Designing a minibinder against a YCII-related protein

The target was a YCII-related domain-containing protein from Actinomycetes.

Target sequence: MSHFVYKLVPPRPTFGPGDMSDDEAAVMGRHGAYWSGLLADGTAVVFGPVVDPAGNWGLGIVRADCEDEVRAISAADPAITSGLARVEILPMPVGIGRD

Starting minibinder sequence: MSFREIARLIKNFVLDIIRKIGYKDPRAKPLYKFVIGYLEGLKSNPKISKKYKKDIEKEAERFERELEKIKNQ

Predicted structure:
């Protein structure tokens, strides 16, 4: 079982609590619920927002056998299916964490 | 910490923020829209047991009641 970085790229660098429409905020709520489900079934190791001076972004670390499984995860992610955000998927072939 | 407890913590954390900044603050609406989207997403999630969905419905009702109290302050 491999690990992957799932980087959620927001629609603009200022995106966040001070810069979201009502619809964008609702989508981000559904996105959070989706990732809570991934955490509950053990697919996600951790997820959350990353504070970055160049603009905040979202991080998920997932367990998957291949990149195509992670692309399937993104295909069901409300942040992606709504068109709100984009995903960047990077391999993390050696993940060391607590069990 | 159970998944139900996590949902309650997120909901209560956002309510505490809205209580502090005020319902009419422009940041309040995106925050409560986020919580509404989150709770609806949990209710529709097939990975969450039927028992949990009832608990989430109760948290959603509590959220709306608490938000209404803040609105009327």
């Amino acid at each position: 079982m491999s690990h992957f970085v799932y980087k959620l790229v927001p629609p603009r660098p200022t995106f966040g609590p001070g810069d979201m429409s009502d619809d964008e905020a609702a989508v981000m709520g559904r996105h959070g619920a989706y990732w809570s489900g991934l955490l509950a079934d053990g697919t996600a190791v951790v997820f959350g927002p990353v504070v970055d001076p160049a603009g905040n972004w979202g991080l998920g670390i997932v367990r998957a056998d291949c990149e195509d499984e992670v692309r399937a995860i993104s295909a069901a992610d409300p942040a992606i299916t709504s068109g709100l955000a984009r995903v960047e998927i990077l391999p993390m072939p050696v993940g060391i964490g607590r069990d | 910490m159970s998944f139900r407890e996590i949902a309650r913590l997120i909901k209560n954390f956002v309510l505490d923020i809205i209580r502090k900044i005020g319902y009419k603050d422009p940041r309040a609406k995106p925050l409560y829209k986020f919580v509404i989207g989150y709770l609806e997403g949990l209710k529709s999630n097939p990975k969450i047991s039927k028992k949990y969905k009832k608990d989430i419905e109760k948290e959603a009702e509590r959220f709306e009641r608490e938000l209404e109290k803040i609105k009327n302050q």

All structures and binding changes described here were predicted by a computational model, not measured.

The first step, S49P, was predicted to strengthen binding and became the running best. Neither serine nor proline held a steady contact with the target from this binder loop, so the contacts do not explain the gain. Proline restricts the backbone and may have steadied the loop.

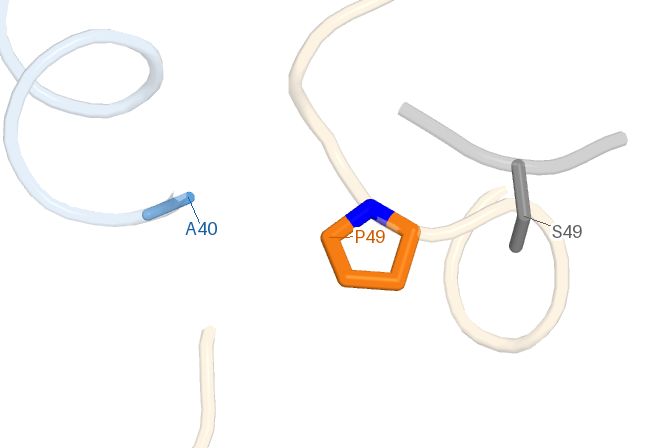
S49P near target A40, with the old side chain in gray, the new one in orange and the target in blue. These views use one predicted model apiece and draw its polar contacts as dashes; some don't hold up in repeat predictions, and the text doesn't count them.

Next came F34H+L42Y+N45F+K47R, which was predicted to weaken binding greatly and was dropped. In the running best, F34 on the binder's second helix lay against target A25, M28 and G29, and binder L42 touched target A33. In the following loop, N45 hydrogen-bonded to the backbone of target A33, while K47 formed a salt bridge with target D41. The variant could not be placed reliably on the target. A more polar ring, added bulk or the removal of a hydrogen-bonding group could each have hurt, but the step did not separate them.

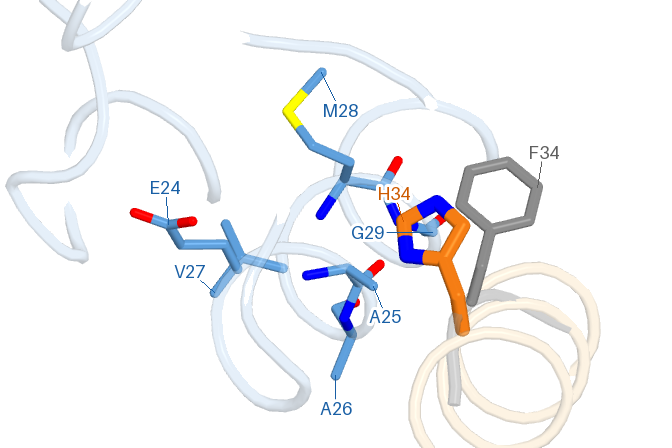
F34H, with the variant overlaid on the earlier pose beside target E24 through G29.

K29R, in the second helix, left predicted binding essentially unchanged. Both side chains rested against target D22 and formed a salt bridge with it, so one positive group apparently served as well as the other. The lysine stayed.

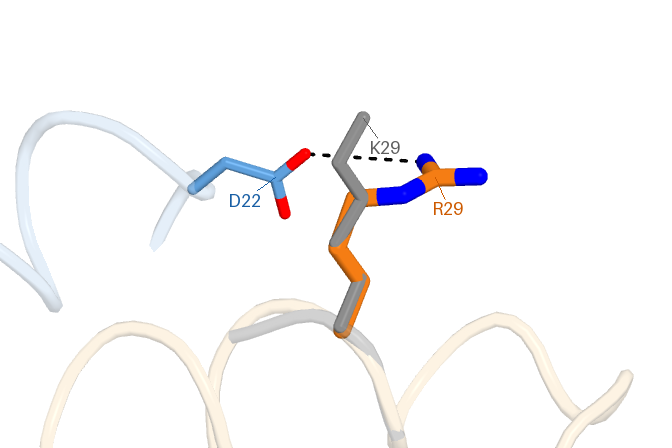
K29R beside target D22.

In the first helix, F3Y was predicted to weaken binding and was not kept. Phenylalanine had touched target S36 and A40, whereas tyrosine retained only A40. Contacts shifted elsewhere too: binder R27 and L31 reached target P17 and binder Y38 settled against target S36, but binder K47 lost its packing with target G37 and D41. The added hydroxyl may have fitted poorly and nudged the binder out of position.

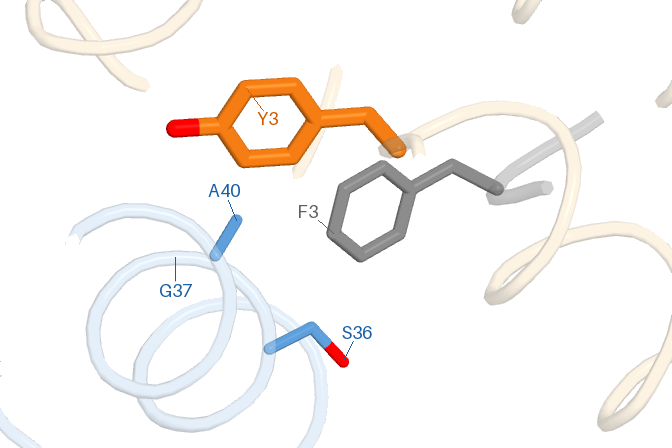
F3Y with target S36, G37 and A40.

With F34E, the model predicted much weaker binding, and the substitution was discarded. No dependable bound arrangement emerged. The phenylalanine had covered target A25, M28 and G29, a largely nonpolar stretch of helix. Glutamate would probably have had to shed water there without a positive partner to compensate.

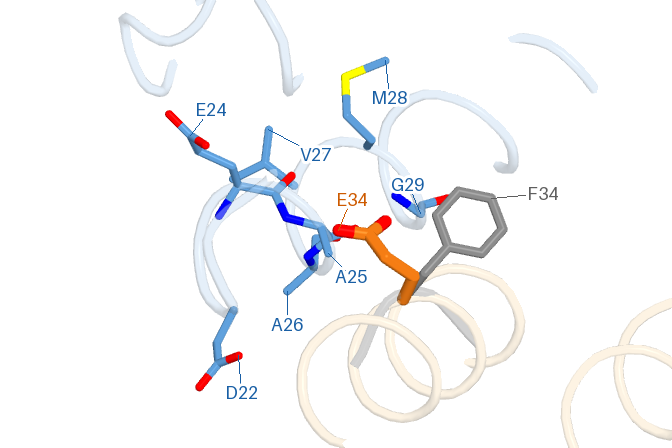
F34E, overlaid on the earlier pose, with target residues including A25, M28 and G29.

The combination F3Y+Y38I+K47R+P49A was predicted to weaken binding sharply, so the running best stood. The model found no convincing way to seat this variant. It repeated the unfavorable F3Y, removed the helpful proline and replaced binder Y38, which had lain across target G29, G32 and A33 and hydrogen-bonded to target S36. The loss could not be assigned to any one substitution.

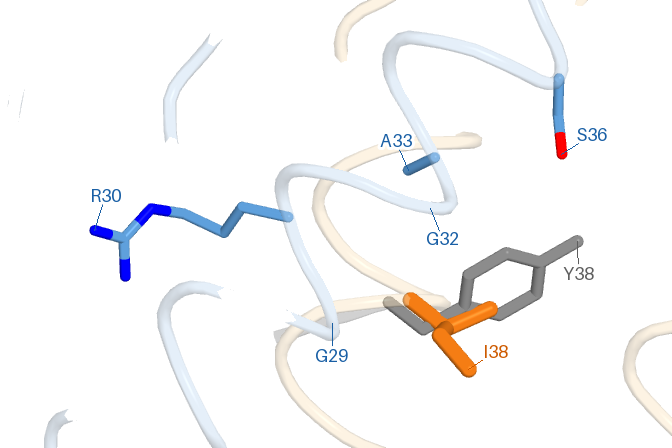
Y38I, overlaid on the earlier pose, with target G29, R30, G32, A33 and S36.

Y38V on its own was predicted to weaken binding severely and was set aside. The binder's position on the target again became uncertain. Having no side chains, target G29 and G32 leave a shallow surface on which an aromatic ring can lie. Valine was probably too short to cover it from the second helix, and it had no hydroxyl to offer target S36.

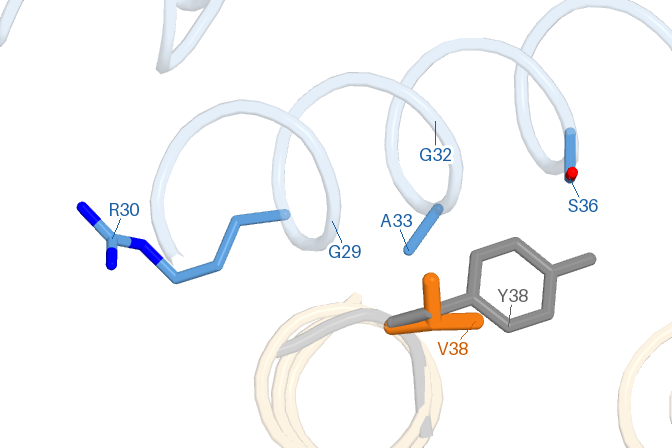
Y38V facing target G29, R30, G32, A33 and S36.

Tried alone, the loop substitution K47R was predicted to strengthen binding, and it joined S49P in the running best. Arginine kept the contacts with target G37 and L38 and the salt bridge with target D41, though it no longer packed against that aspartate. Its binder neighbor I48 gained a contact with target G37, so the loop may have settled more snugly. K47R had already appeared in two poorly rated combinations, which shows how little a group's result can say about one member.

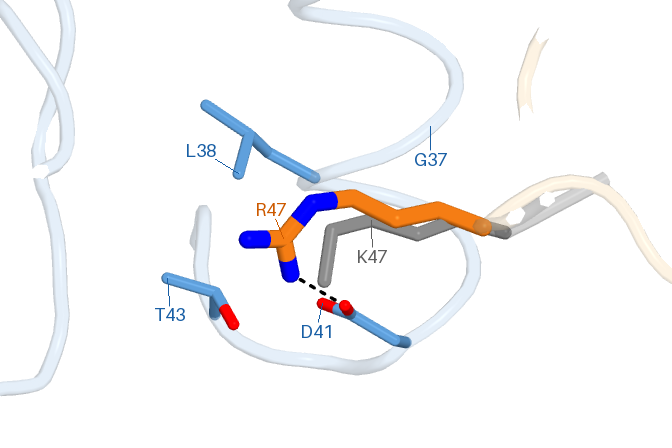
K47R among target G37, L38, D41 and T43.

For K29R+Y38F+L42K+I48S, the prediction was far weaker binding, and none of the four was carried forward. The complex could not be modelled with confidence. Y38F removed the hydroxyl that bonded to target S36, L42K put a charge where leucine had met target A33, and I48S shortened the side chain touching target G37. K29R had been neutral earlier, making these three the likelier causes, although none was isolated.

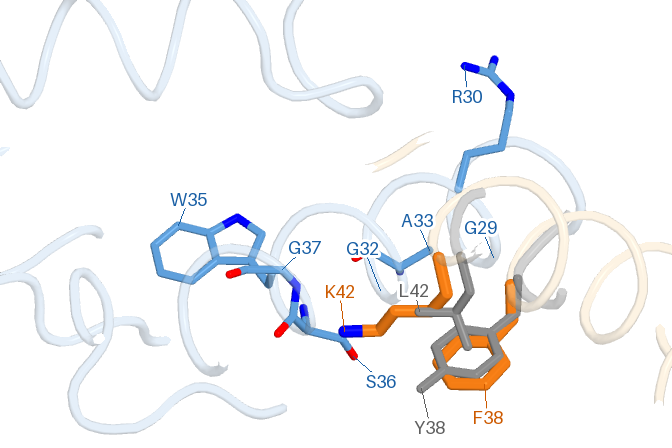
Y38F and L42K, overlaid on the earlier pose, with target residues including G32, A33 and S36.

The step F3I+F13Y+Y32R+S44A was predicted to strengthen binding, and all four substitutions entered the running best. Isoleucine touched target S36 and A40 just as phenylalanine had, so those contacts did not require a ring. Binder position 13 in the first helix and positions 32 and 44 in the second had no lasting target contact before or after. Elsewhere, binder R27 reached target G18, and binder P30 met target M20 and S21. This broader hold on a target loop may explain the gain, but the credit belongs to the group.

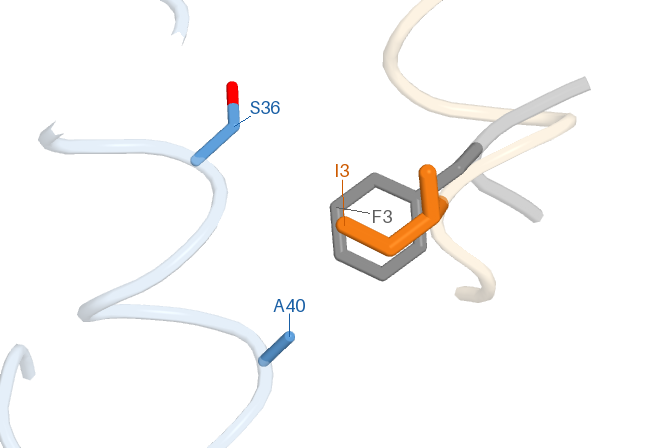
F3I next to target S36 and A40.

The reversal R47K made no appreciable difference to predicted binding, so arginine remained. Lysine touched the same target residues, G37 and L38, and preserved the salt bridge with D41. Arginine's earlier advantage therefore seemed to depend on the rest of the binder, and either long, positive side chain now sufficed.

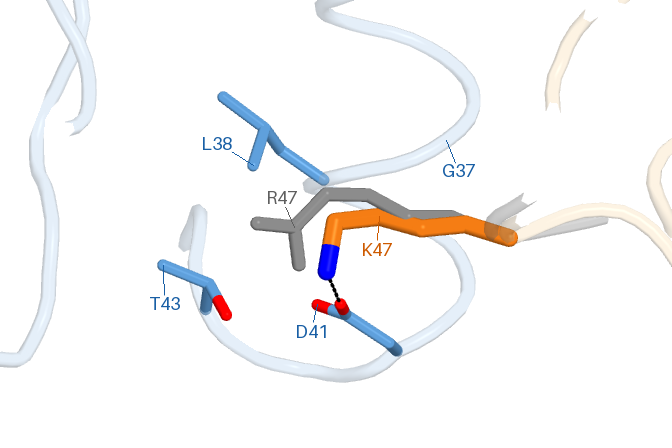
R47K with target G37, L38, D41 and T43.

Predicted binding also held level with K29Q, which was not adopted. Glutamine stayed against target D22 and replaced the salt bridge with a hydrogen bond. Together with K29R, this suggested that a long polar side chain was enough here, with or without a charge.

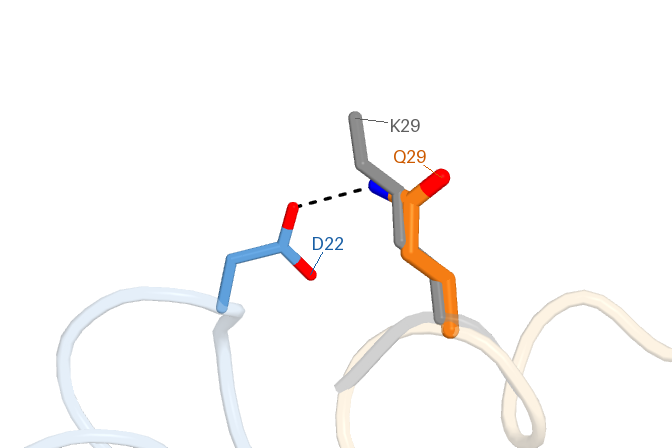
K29Q beside target D22.

L39F, in the binder's second helix, was predicted to strengthen binding and was added to the running best. Neither leucine nor phenylalanine made a persistent target contact, but I6 in the binder's first helix gained one with target A40. The larger side chain may have acted indirectly, by adjusting how the binder's helices sat together.

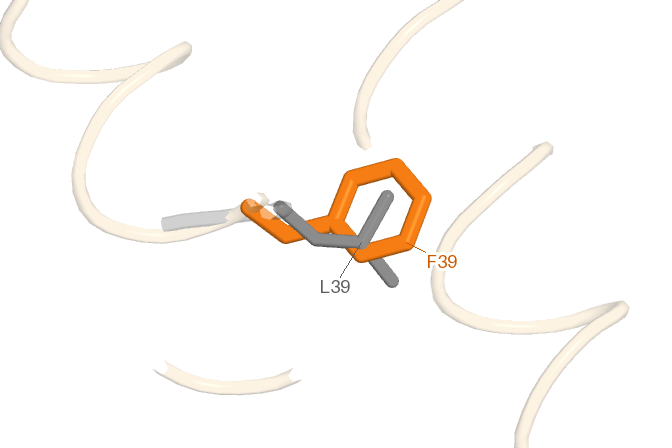
L39F in the binder, with no target residue close enough to be drawn.

On the same helix, G37Y neither strengthened nor weakened predicted binding noticeably, and the glycine was retained. It had only grazed target A26, G29 and R30, whereas tyrosine lay against A26 and R30. There was evidently room for a ring, but the extra contact brought no clear benefit.

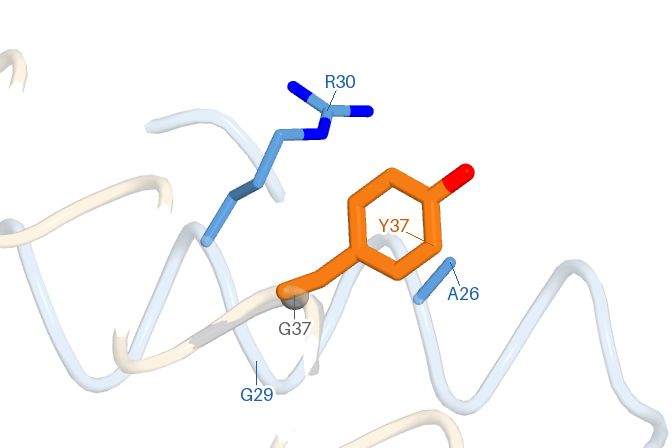
Binder G37Y opposite target A26, G29 and R30.

F34M was predicted to bind about as well as the running best, which kept its phenylalanine. Methionine maintained contact with target A25 and M28, lost G29 and picked up M20. Set against the large loss with glutamate, this suggested that the site needed hydrophobic bulk more than an aromatic ring.

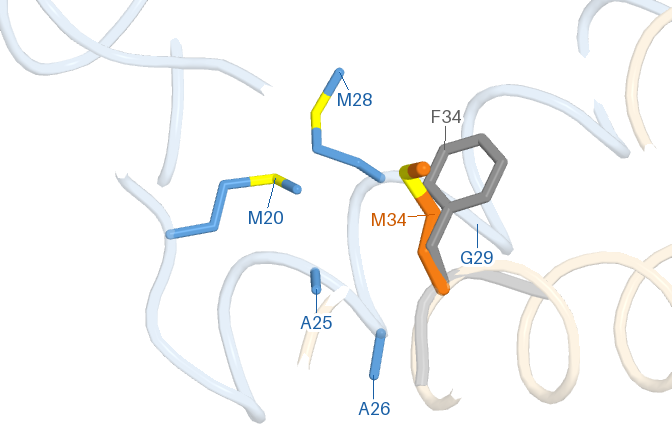
F34M with target M20, A25, A26, M28 and G29.

K33R, also in the second helix, produced little change in predicted binding and was not taken up. Lysine had leaned against target D22, and arginine added a salt bridge to that contact. Binder K29 already paired with the same aspartate, which may have left little to gain from a second bridge.

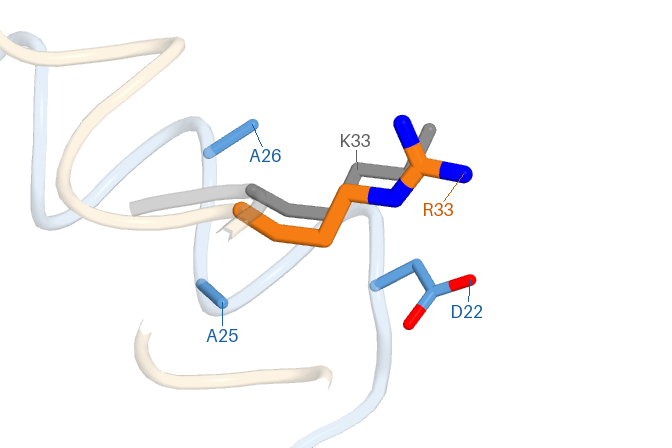
K33R near target D22, A25 and A26.

The best design overall carried F3I+F13Y+Y32R+L39F+S44A+K47R+S49P. It was predicted to bind far more strongly than the starting design, and its interface was modelled with confidence.

Final sequence: MSIREIARLIKNYVLDIIRKIGYKDPRAKPLRKFVIGYFEGLKANPRIPKKYKKDIEKEAERFERELEKIKNQ

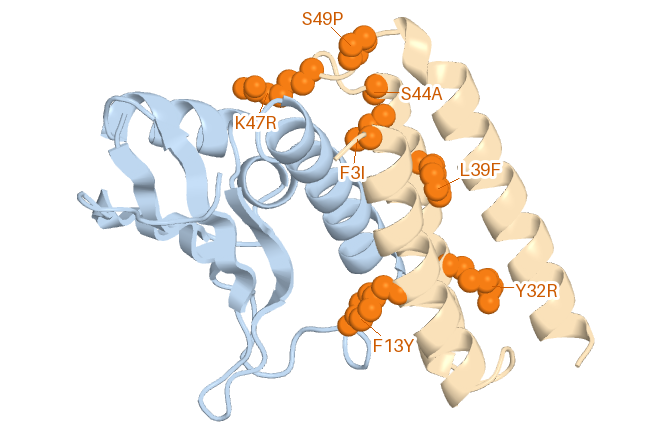
The final complex, with the target in pale blue, the binder in pale orange and the side chains that differ from the start as orange spheres.

For this target, the predictions favor a binder that covers the helical face running from target A25 to D41. Binder positions 34 and 38 appear to carry the center of the interface. Position 34 calls for a large hydrophobic side chain, phenylalanine or methionine, against target A25 and M28. Position 38 is best served by tyrosine, with its ring over target G29, G32 and A33 and its hydroxyl within reach of S36. Around them, the favored design places nonpolar I3, I6, L42 and I48 along the target helix, with binder N45 bonding to the backbone of target A33.

At the edges, the predictions favor arginine or lysine at binder position 47, facing target D41, and accept lysine, arginine or glutamine at position 29, facing target D22. They also favor proline at binder position 49 and phenylalanine at 39, although neither steadily touches the target. They argue against a negative charge at binder position 34, a short branched side chain at 38 and tyrosine at 3, and they offer little reward for extra bulk at 37 or a second salt bridge to target D22.